Designing a nanobody against Cas2

The target is the CRISPR-associated endoribonuclease Cas2 from Aquificota: MKYVVAYDISETPVRVKVSRLLSRYGFRIQLSVFYLPDISEAEVDALYRNIKKLVNPRTDRVFFYPIQQVDIFEGYPFESPEVLLL

The starting nanobody, numbered sequentially along its chain, is: QVQLVESGGGLVQAGGSLRLSCAASGLILDDDPLGWFRQAPGKEREFVAAILPGDRLAYADSVKGRFTISRDNSKNTQYLQMNSLKPEDTAVYYCAAQVDDDDDDYGVTLYWGQGTQVTVSS

This is the structural model for those sequences.
């Protein structure tokens, strides 16, 4: 199954933990959005429960969207990525 | 810090094979998500294949059984072996790697290569 997970999490340590949990199953495609290209129902349920334990329901939002596919639109790319010398 | 360089694209006849390479620097291809996306003419960029933490493999339905993602940790390089190529596989193929940087507020960033053209003729 395929999911998109979108979140708005106030506390940085919690946000880092959630992004690391989601990274076990997919890619961050926007600042607060992950694409999970191949995940089971049981894995989604476990992920949901683990994230729920970490977040503050008064300030945080986390949504799980089952999807058929994701199309990634790159807006204006950075002008000269000739070689990324980071 | 992160640099991804794709190679191995080109023109090939339908039914043929190509092997794409993505050499990484500024990161270790270890437990972080890495993979390939593609963008066909007139379409948006779509997922192709990934190696996820714990060596978990994922493939788009359209490439399952034809494409194989792998990596060579000694060369810090990932590969996409593309067999039984079809005209609909024609696209720019982008290498992707996710980096967990503890110095960043979000700590996790997805990086892209510049892409390599694959053209499959009928």
């Amino acid at each position: 199954m395929k999911y998109v997970v979108a979140y708005d999490i106030s506390e940085t340590p919690v946000r880092v933990k959630v992004s690391r949990l989601l990274s076990r199953y997919g890619f961050r495609i926007q600042l607060s959005v992950f694409y999970l290209p191949d995940i089971s129902e049981a894995e989604v349920d476990a992920l949901y429960r683990n994230i729920k334990k970490l977040v503050n329901p008064r300030t945080d939002r986390v949504f799980f969207y089952p999807i058929q596919q994701v199309d990634i639109f790159e807006g204006y790319p950075f002008e000269s990525p000739e070689v990324l010398l980071l | 810090q992160v640099q991804l360089v794709e190679s191995g694209g080109g023109l090939v006849q339908a039914g043929g094979s190509l092997r794409l390479s993505c050499a990484a620097s500024g990161l270790i291809l270890d437990d972080d998500p890495l993979g390939w996306f593609r963008q066909a003419p007139g379409k948006e960029r779509e997922f192709v294949a990934a190696i996820l933490p714990g060596d978990r493999l994922a493939y788009a339905d359209s490439v399952k059984g034809r494409f194989t993602i792998s990596r060579d940790n000694s060369k810090n390089t990932q590969y996409l072996q593309m067999n039984s190529l079809k005209p609909e596989d024609t696209a720019v193929y982008y290498c992707a790697a996710q980096v967990d940087d503890d110095d960043d507020d979000y700590g996790v960033t997805l990086y892209w290569g510049q892409g390599t053209q694959v053209t499959v003729s009928s």

All structures and binding effects described here are computed predictions, and none has been measured.

Q: Binder Y106, in CDR3, rests against target R15 and L31. What does Y106D do?

A: It is predicted to strengthen binding greatly, and this design becomes the current lead. D106 forms salt bridges with target R15 and R28 and hydrogen bonds with Y7 and S32. Binder D104 also pairs with target R28. A small, negative side chain probably suits this site of arginines and hydrogen-bond donors better than a ring does.

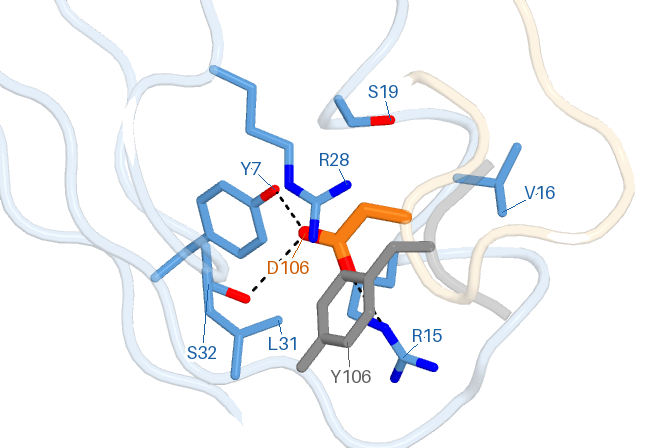
Y106D is shown with target Y7, R15, R28 and S32, with the old side chain gray, the new one orange and target residues blue. Throughout, dashed lines are the polar contacts of just the one model drawn; the discussion ignores those that don't recur across predictions.

Q: Binder P53, in CDR2, lies against target R24. How does P53D fare?

A: The model makes it much less likely to bind, so the current lead stays. D53 touches target S23 and R24 but forms no salt bridge, and the binder shifts, separating its D104 from target R28. Proline's rigidity may help hold CDR2 in shape.

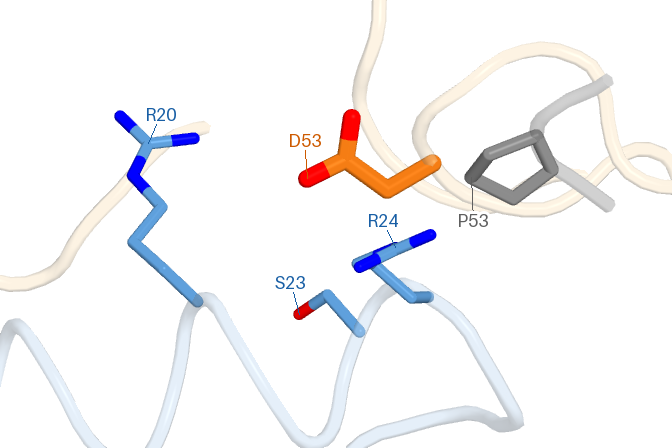
P53D is shown with target R20, S23 and R24.

Q: Binder L52 touches target Y25, A58 touches target P37, and the backbone of D105 hydrogen-bonds to target R15. What comes of L52F+A58S+D105Y?

A: The combination is predicted to stabilize the complex, and all three replacements are carried forward. F52 spreads across target R24, Y25, G26, F27 and P37, while S58 meets target D38. Y105 keeps the backbone bond and leans on target R15 and L31. The new rings plausibly bury more surface, though this step cannot apportion the credit.

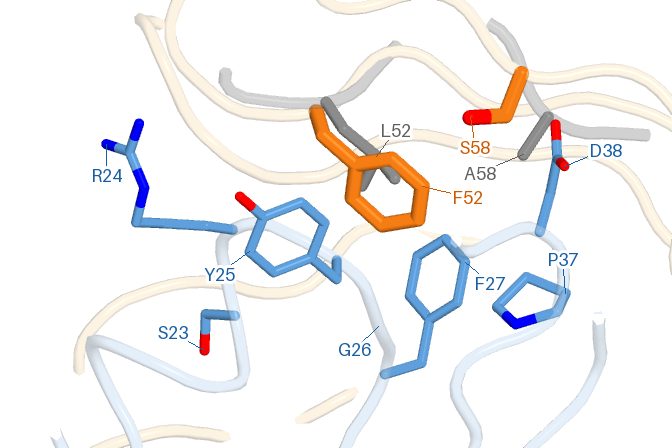
L52F and A58S are shown with target R24, Y25, G26, F27, P37 and D38.

Q: Binder Y59, in CDR2, only grazes target D38. What follows from Y59W?

A: Binding is predicted to weaken sharply, and the replacement is dropped. W59 makes no more contact than tyrosine did, yet the binder moves and its Y105 loses the backbone bond to target R15. The contacts at position 59 do not explain the loss.

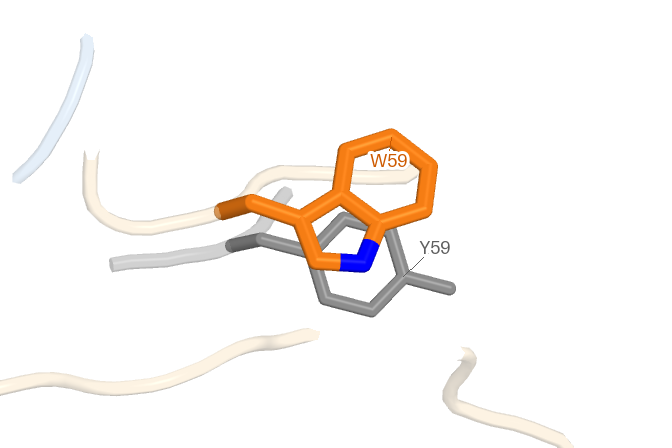
Y59W is shown, with no target residue near enough to draw.

Q: Binder R56 touches target Y25, bonds to the D38 backbone and forms a salt bridge with E43. Binder D100 and D104 pair with target R20 and R28, respectively. What is the effect of R56Y+D100L+D104Y?

A: This variant is predicted to bind far worse than the current lead, which is kept. Y56 preserves the Y25 and D38 contacts and hydrogen-bonds to target E43, L100 rests on target R20, and Y104 merely brushes target T12. The salt bridges from these positions are gone, suggesting that charge pairing matters, though no single replacement can be blamed.

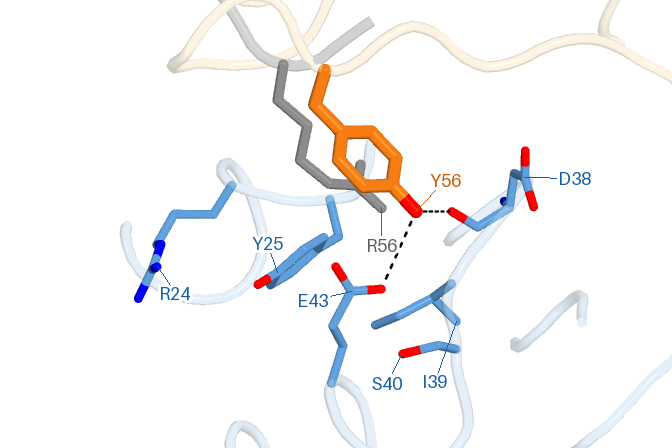
R56Y is shown with target Y25, D38 and E43.

Q: Binder F52 covers target R24 through F27, along with P37. What happens with F52R?

A: The variant is far less likely to bind, by the model, and is set aside. It yields no reliable bound structure. Arginine probably fits poorly because it brings positive charge to a largely nonpolar patch beside target R24.

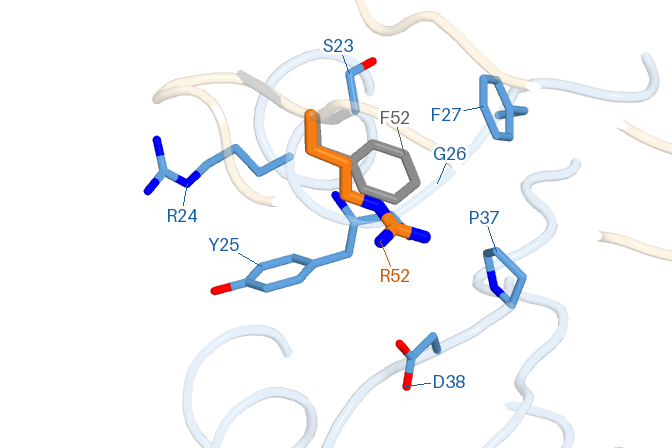
F52R is laid onto the earlier design's pose, with target R24, Y25, F27 and P37.

Q: Binder D106 hydrogen-bonds to target Y7 and S32 and pairs with R28, while its backbone bonds to target S19. What does D106F change?

A: It is predicted to destabilize the complex, so aspartate stays. The binder shifts, leaving F106 in only faint contact with target L31 and P81. A phenyl ring can supply neither the charge nor the side-chain hydrogen bonds, which likely accounts for the loss.

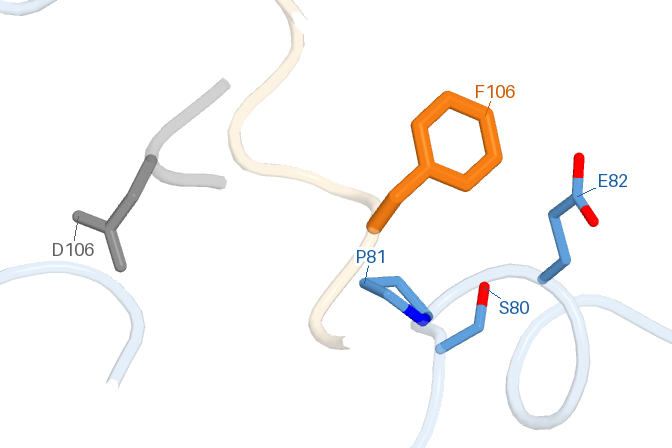
D106F is shown with target S80, P81 and E82, with the old binder laid onto the new pose.

Q: Binder G35, assigned to CDR1, has only glancing contact with target F27. How does G35N turn out?

A: It is predicted to bind much worse and is not kept. No dependable complex emerges. Glycine may leave room for target F27, which binder F37, A50 and F52 also touch, and asparagine could crowd that space.

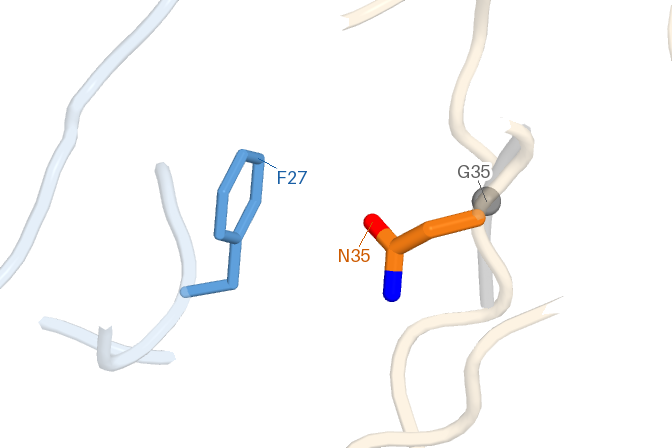
G35N is shown with target F27.

Q: Binder F52 spans the patch around target Y25 and F27. In CDR3, T109 skims target R28 and Y111 has no lasting contact. What results from F52T+T109Y+Y111I?

A: Together they are predicted to destabilize the complex severely, and the current lead stands. T52 bonds to the backbone of target R24 and touches Y25 through F27 but misses P37. Neither Y109 nor I111 holds a contact. The binder shifts, and its F37 and F47 lose nonpolar contacts. The smaller residue at 52 may contribute, but the other replacements could too.

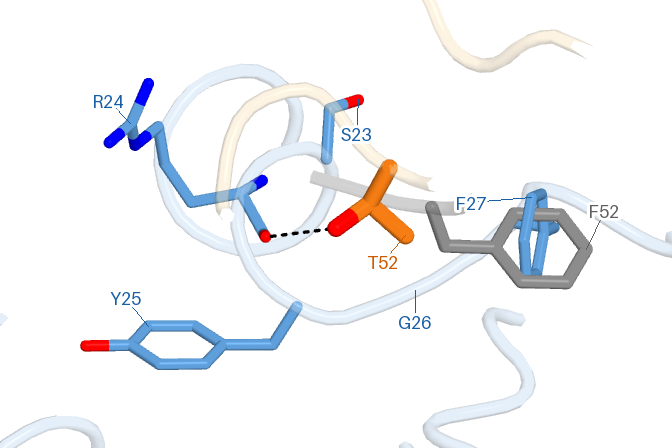
F52T is shown with target R24, Y25, G26 and F27, with the old binder laid onto the new pose.

Q: Binder G35 and F52 both meet target F27, the former only lightly, and D106 bonds to target Y7, R28 and S32. Where does G35N+F52M+D106E lead?

A: The model finds binding much less likely, and nothing is carried forward. There is no trustworthy structure from which to read contacts. G35N alone already had this effect, so the step says little about methionine at 52 or glutamate at 106.

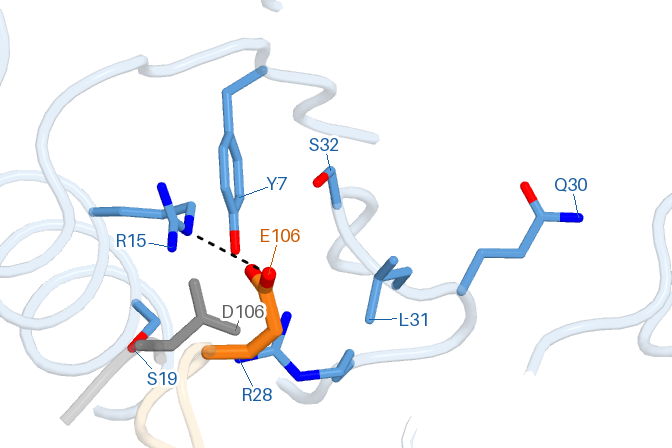
D106E is shown with target Y7, R15, R28 and S32.

Q: Binder Y105 lies on target R15 and L31, and its backbone bonds to R15. What does Y105L bring?

A: Weaker binding is predicted, so tyrosine remains. L105 only brushes target T12, R15 and V16, and neighboring binder D106 loses its hydrogen bond to target Y7. The broad ring probably lies against the arginine and steadies the loop in a way leucine cannot.

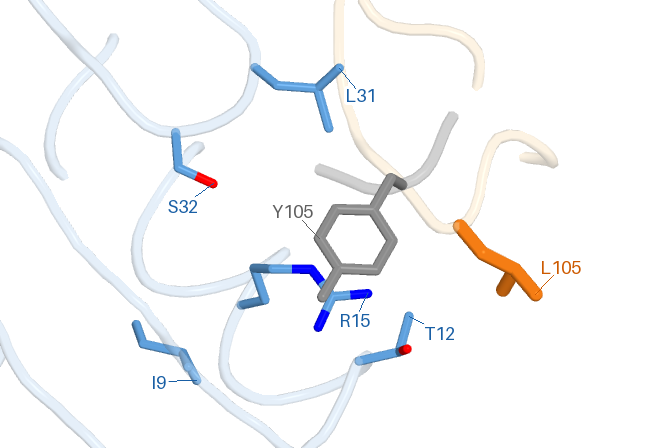
Y105L is shown with target T12, R15 and L31.

Q: Binder Q98 hydrogen-bonds to target S23 and the R28 backbone and touches F27. Binder D104 pairs with target R28, while Y111 makes no consistent contact. How does Q98R+D104W+Y111I compare?

A: It is predicted to bind far worse and is discarded. The model cannot place it with confidence. Adding positive charge and removing negative charge near target R28 is a plausible cause, as is the added bulk, but the replacements cannot be judged separately.

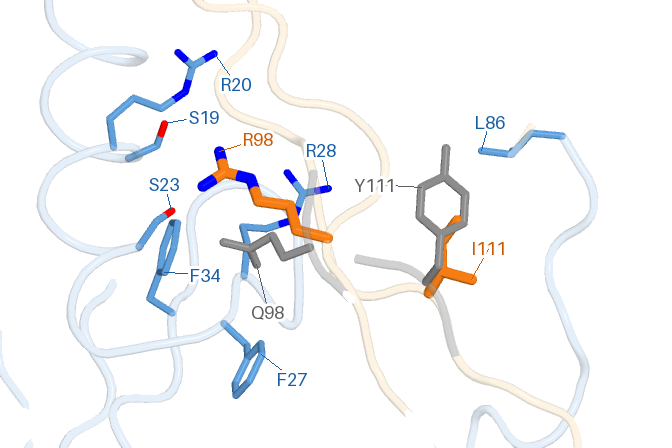
Q98R and Y111I are laid onto the earlier design's pose, with target S23, F27 and R28.

Q: Binder V108, in CDR3, sits against target R28 and bonds to it through the backbone. What happens on making V108Q?

A: The complex is predicted to be greatly destabilized, and valine is retained. Q108 keeps the backbone bond and adds a hydrogen bond to target S23, but no longer nestles against R28. Binder D106 also loses its bonds to target S19 and the S32 backbone. The longer, polar side chain seems to gain its new bond by disturbing more useful contacts nearby.

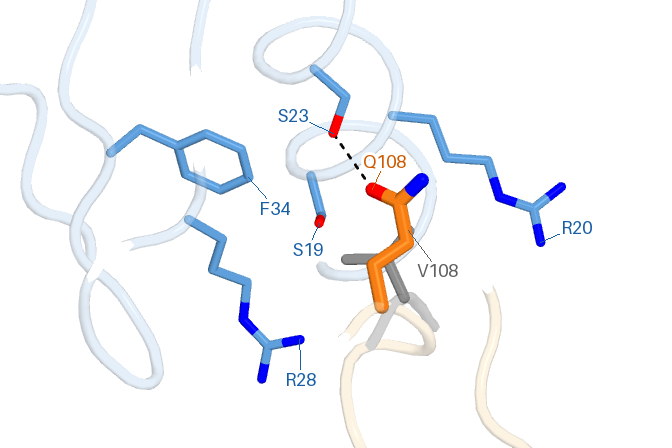
V108Q is shown with target S19, S23 and R28.

Q: Binder D55 has no persistent target contact, Y105 rests on target R15 and L31, and D106 bonds to target Y7, R28 and S32. What does D55G+Y105D+D106Y do?

A: It is predicted to weaken binding substantially, leaving the current lead in place. Positions 105 and 106 return to their starting residues. D105 forms a salt bridge with target R15, but G55 and Y106 hold no contact, and the shifted binder loses the pairing of its D104 with target R28. The placement of the acid appears to matter, although D55G may share responsibility.

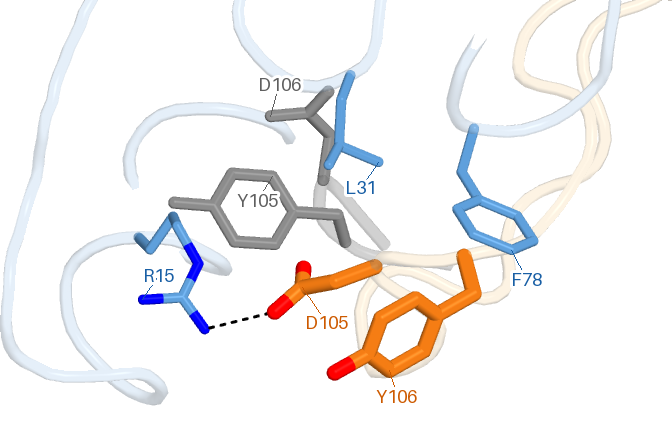
Y105D and D106Y are shown with target R15, L31 and F78, with the old binder laid onto the new pose.

Q: Binder L29 and D31 in CDR1, and G54 in CDR2, make no sustained contact with the target. What is the result of L29S+D31N+G54K?

A: The variant is predicted to bind better and becomes the current lead. None of the new residues engages the target steadily, and binder F37 and L110 lose contact with target Y35 and I29, respectively. The contacts do not explain the gain, and no one replacement can claim it.

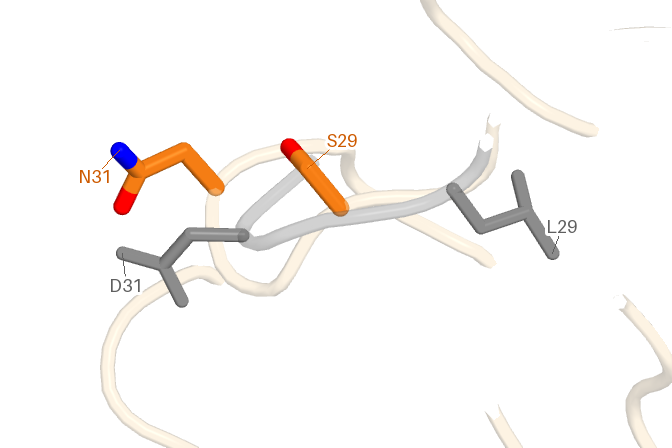
L29S and D31N are shown, with no target residue close enough to draw.

Q: Binder F52 covers the patch around target F27, P53 touches target S23 and R24, and the backbone of G107 bonds to target R20. How does F52R+P53A+G107A fare?

A: It is much less likely to bind, according to the model, so the current lead is unchanged. No credible bound arrangement appears. F52R did the same by itself, which leaves the effects of the alanines unknown.

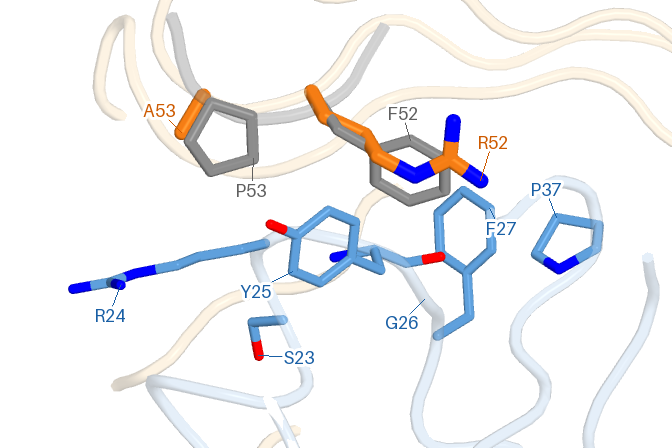
F52R and P53A are laid onto the earlier design's pose, with target S23, R24, Y25, F27 and P37.

Q: Binder D106 still bonds to target Y7, S19 and S32 and pairs with R28. What does D106Y do on its own?

A: It is predicted to weaken binding, and aspartate is kept. Y106 leans on target R28 and L31 without the salt bridge or hydrogen bonds. Binder Y105 loses touch with target L31, and G107 loses its bond to target R20. As with phenylalanine, a ring appears to be a poor substitute for the small acid.

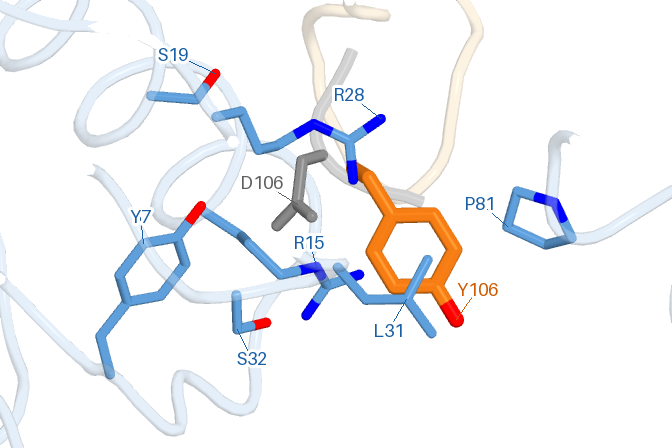
D106Y is shown with target Y7, R15, R28, L31 and S32.

The best design overall carries L29S+D31N+L52F+G54K+A58S+D105Y+Y106D. It is predicted to bind far better than the starting nanobody, and the model is confident of its interface.

Its sequence is: QVQLVESGGGLVQAGGSLRLSCAASGLISDNDPLGWFRQAPGKEREFVAAIFPKDRLSYADSVKGRFTISRDNSKNTQYLQMNSLKPEDTAVYYCAAQVDDDDDYDGVTLYWGQGTQVTVSS

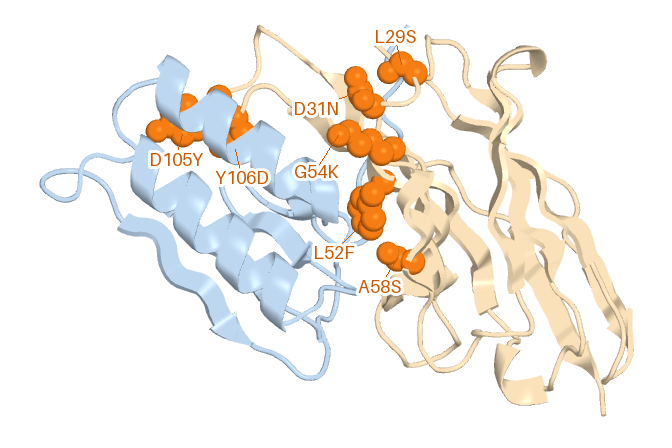
The final complex is shown with the target pale blue, the binder pale orange and the side chains that differ from the start as orange spheres.

Q: What does this target want from a binder?

A: The predictions favor an acidic CDR3 facing the target's arginines. The clearest preference is for aspartate at binder position 106, reaching target Y7, R28 and S32. Beside it, they favor tyrosine over leucine at 105, against target R15 and L31, and compact valine over glutamine at 108, against R28. Binder D100, D104 and R56 pair with target R20, R28 and E43, respectively, and Q98 bonds to target S23 and R28, though the support for these residues comes only from combined replacements.

Around target Y25, F27 and P37, the predictions favor nonpolar cover, with phenylalanine at binder position 52, proline at 53 and glycine at 35. Framework F37 and F47 extend that surface, and binder R45 holds target I72 and E74.

The model disfavors rings at binder position 106, arginine at 52, aspartate at 53, asparagine at 35 and tryptophan at 59, as well as removing the salt bridges from 56, 100 and 104 together. It also suggests caution about a new hydrogen bond that comes at the cost of neighboring contacts.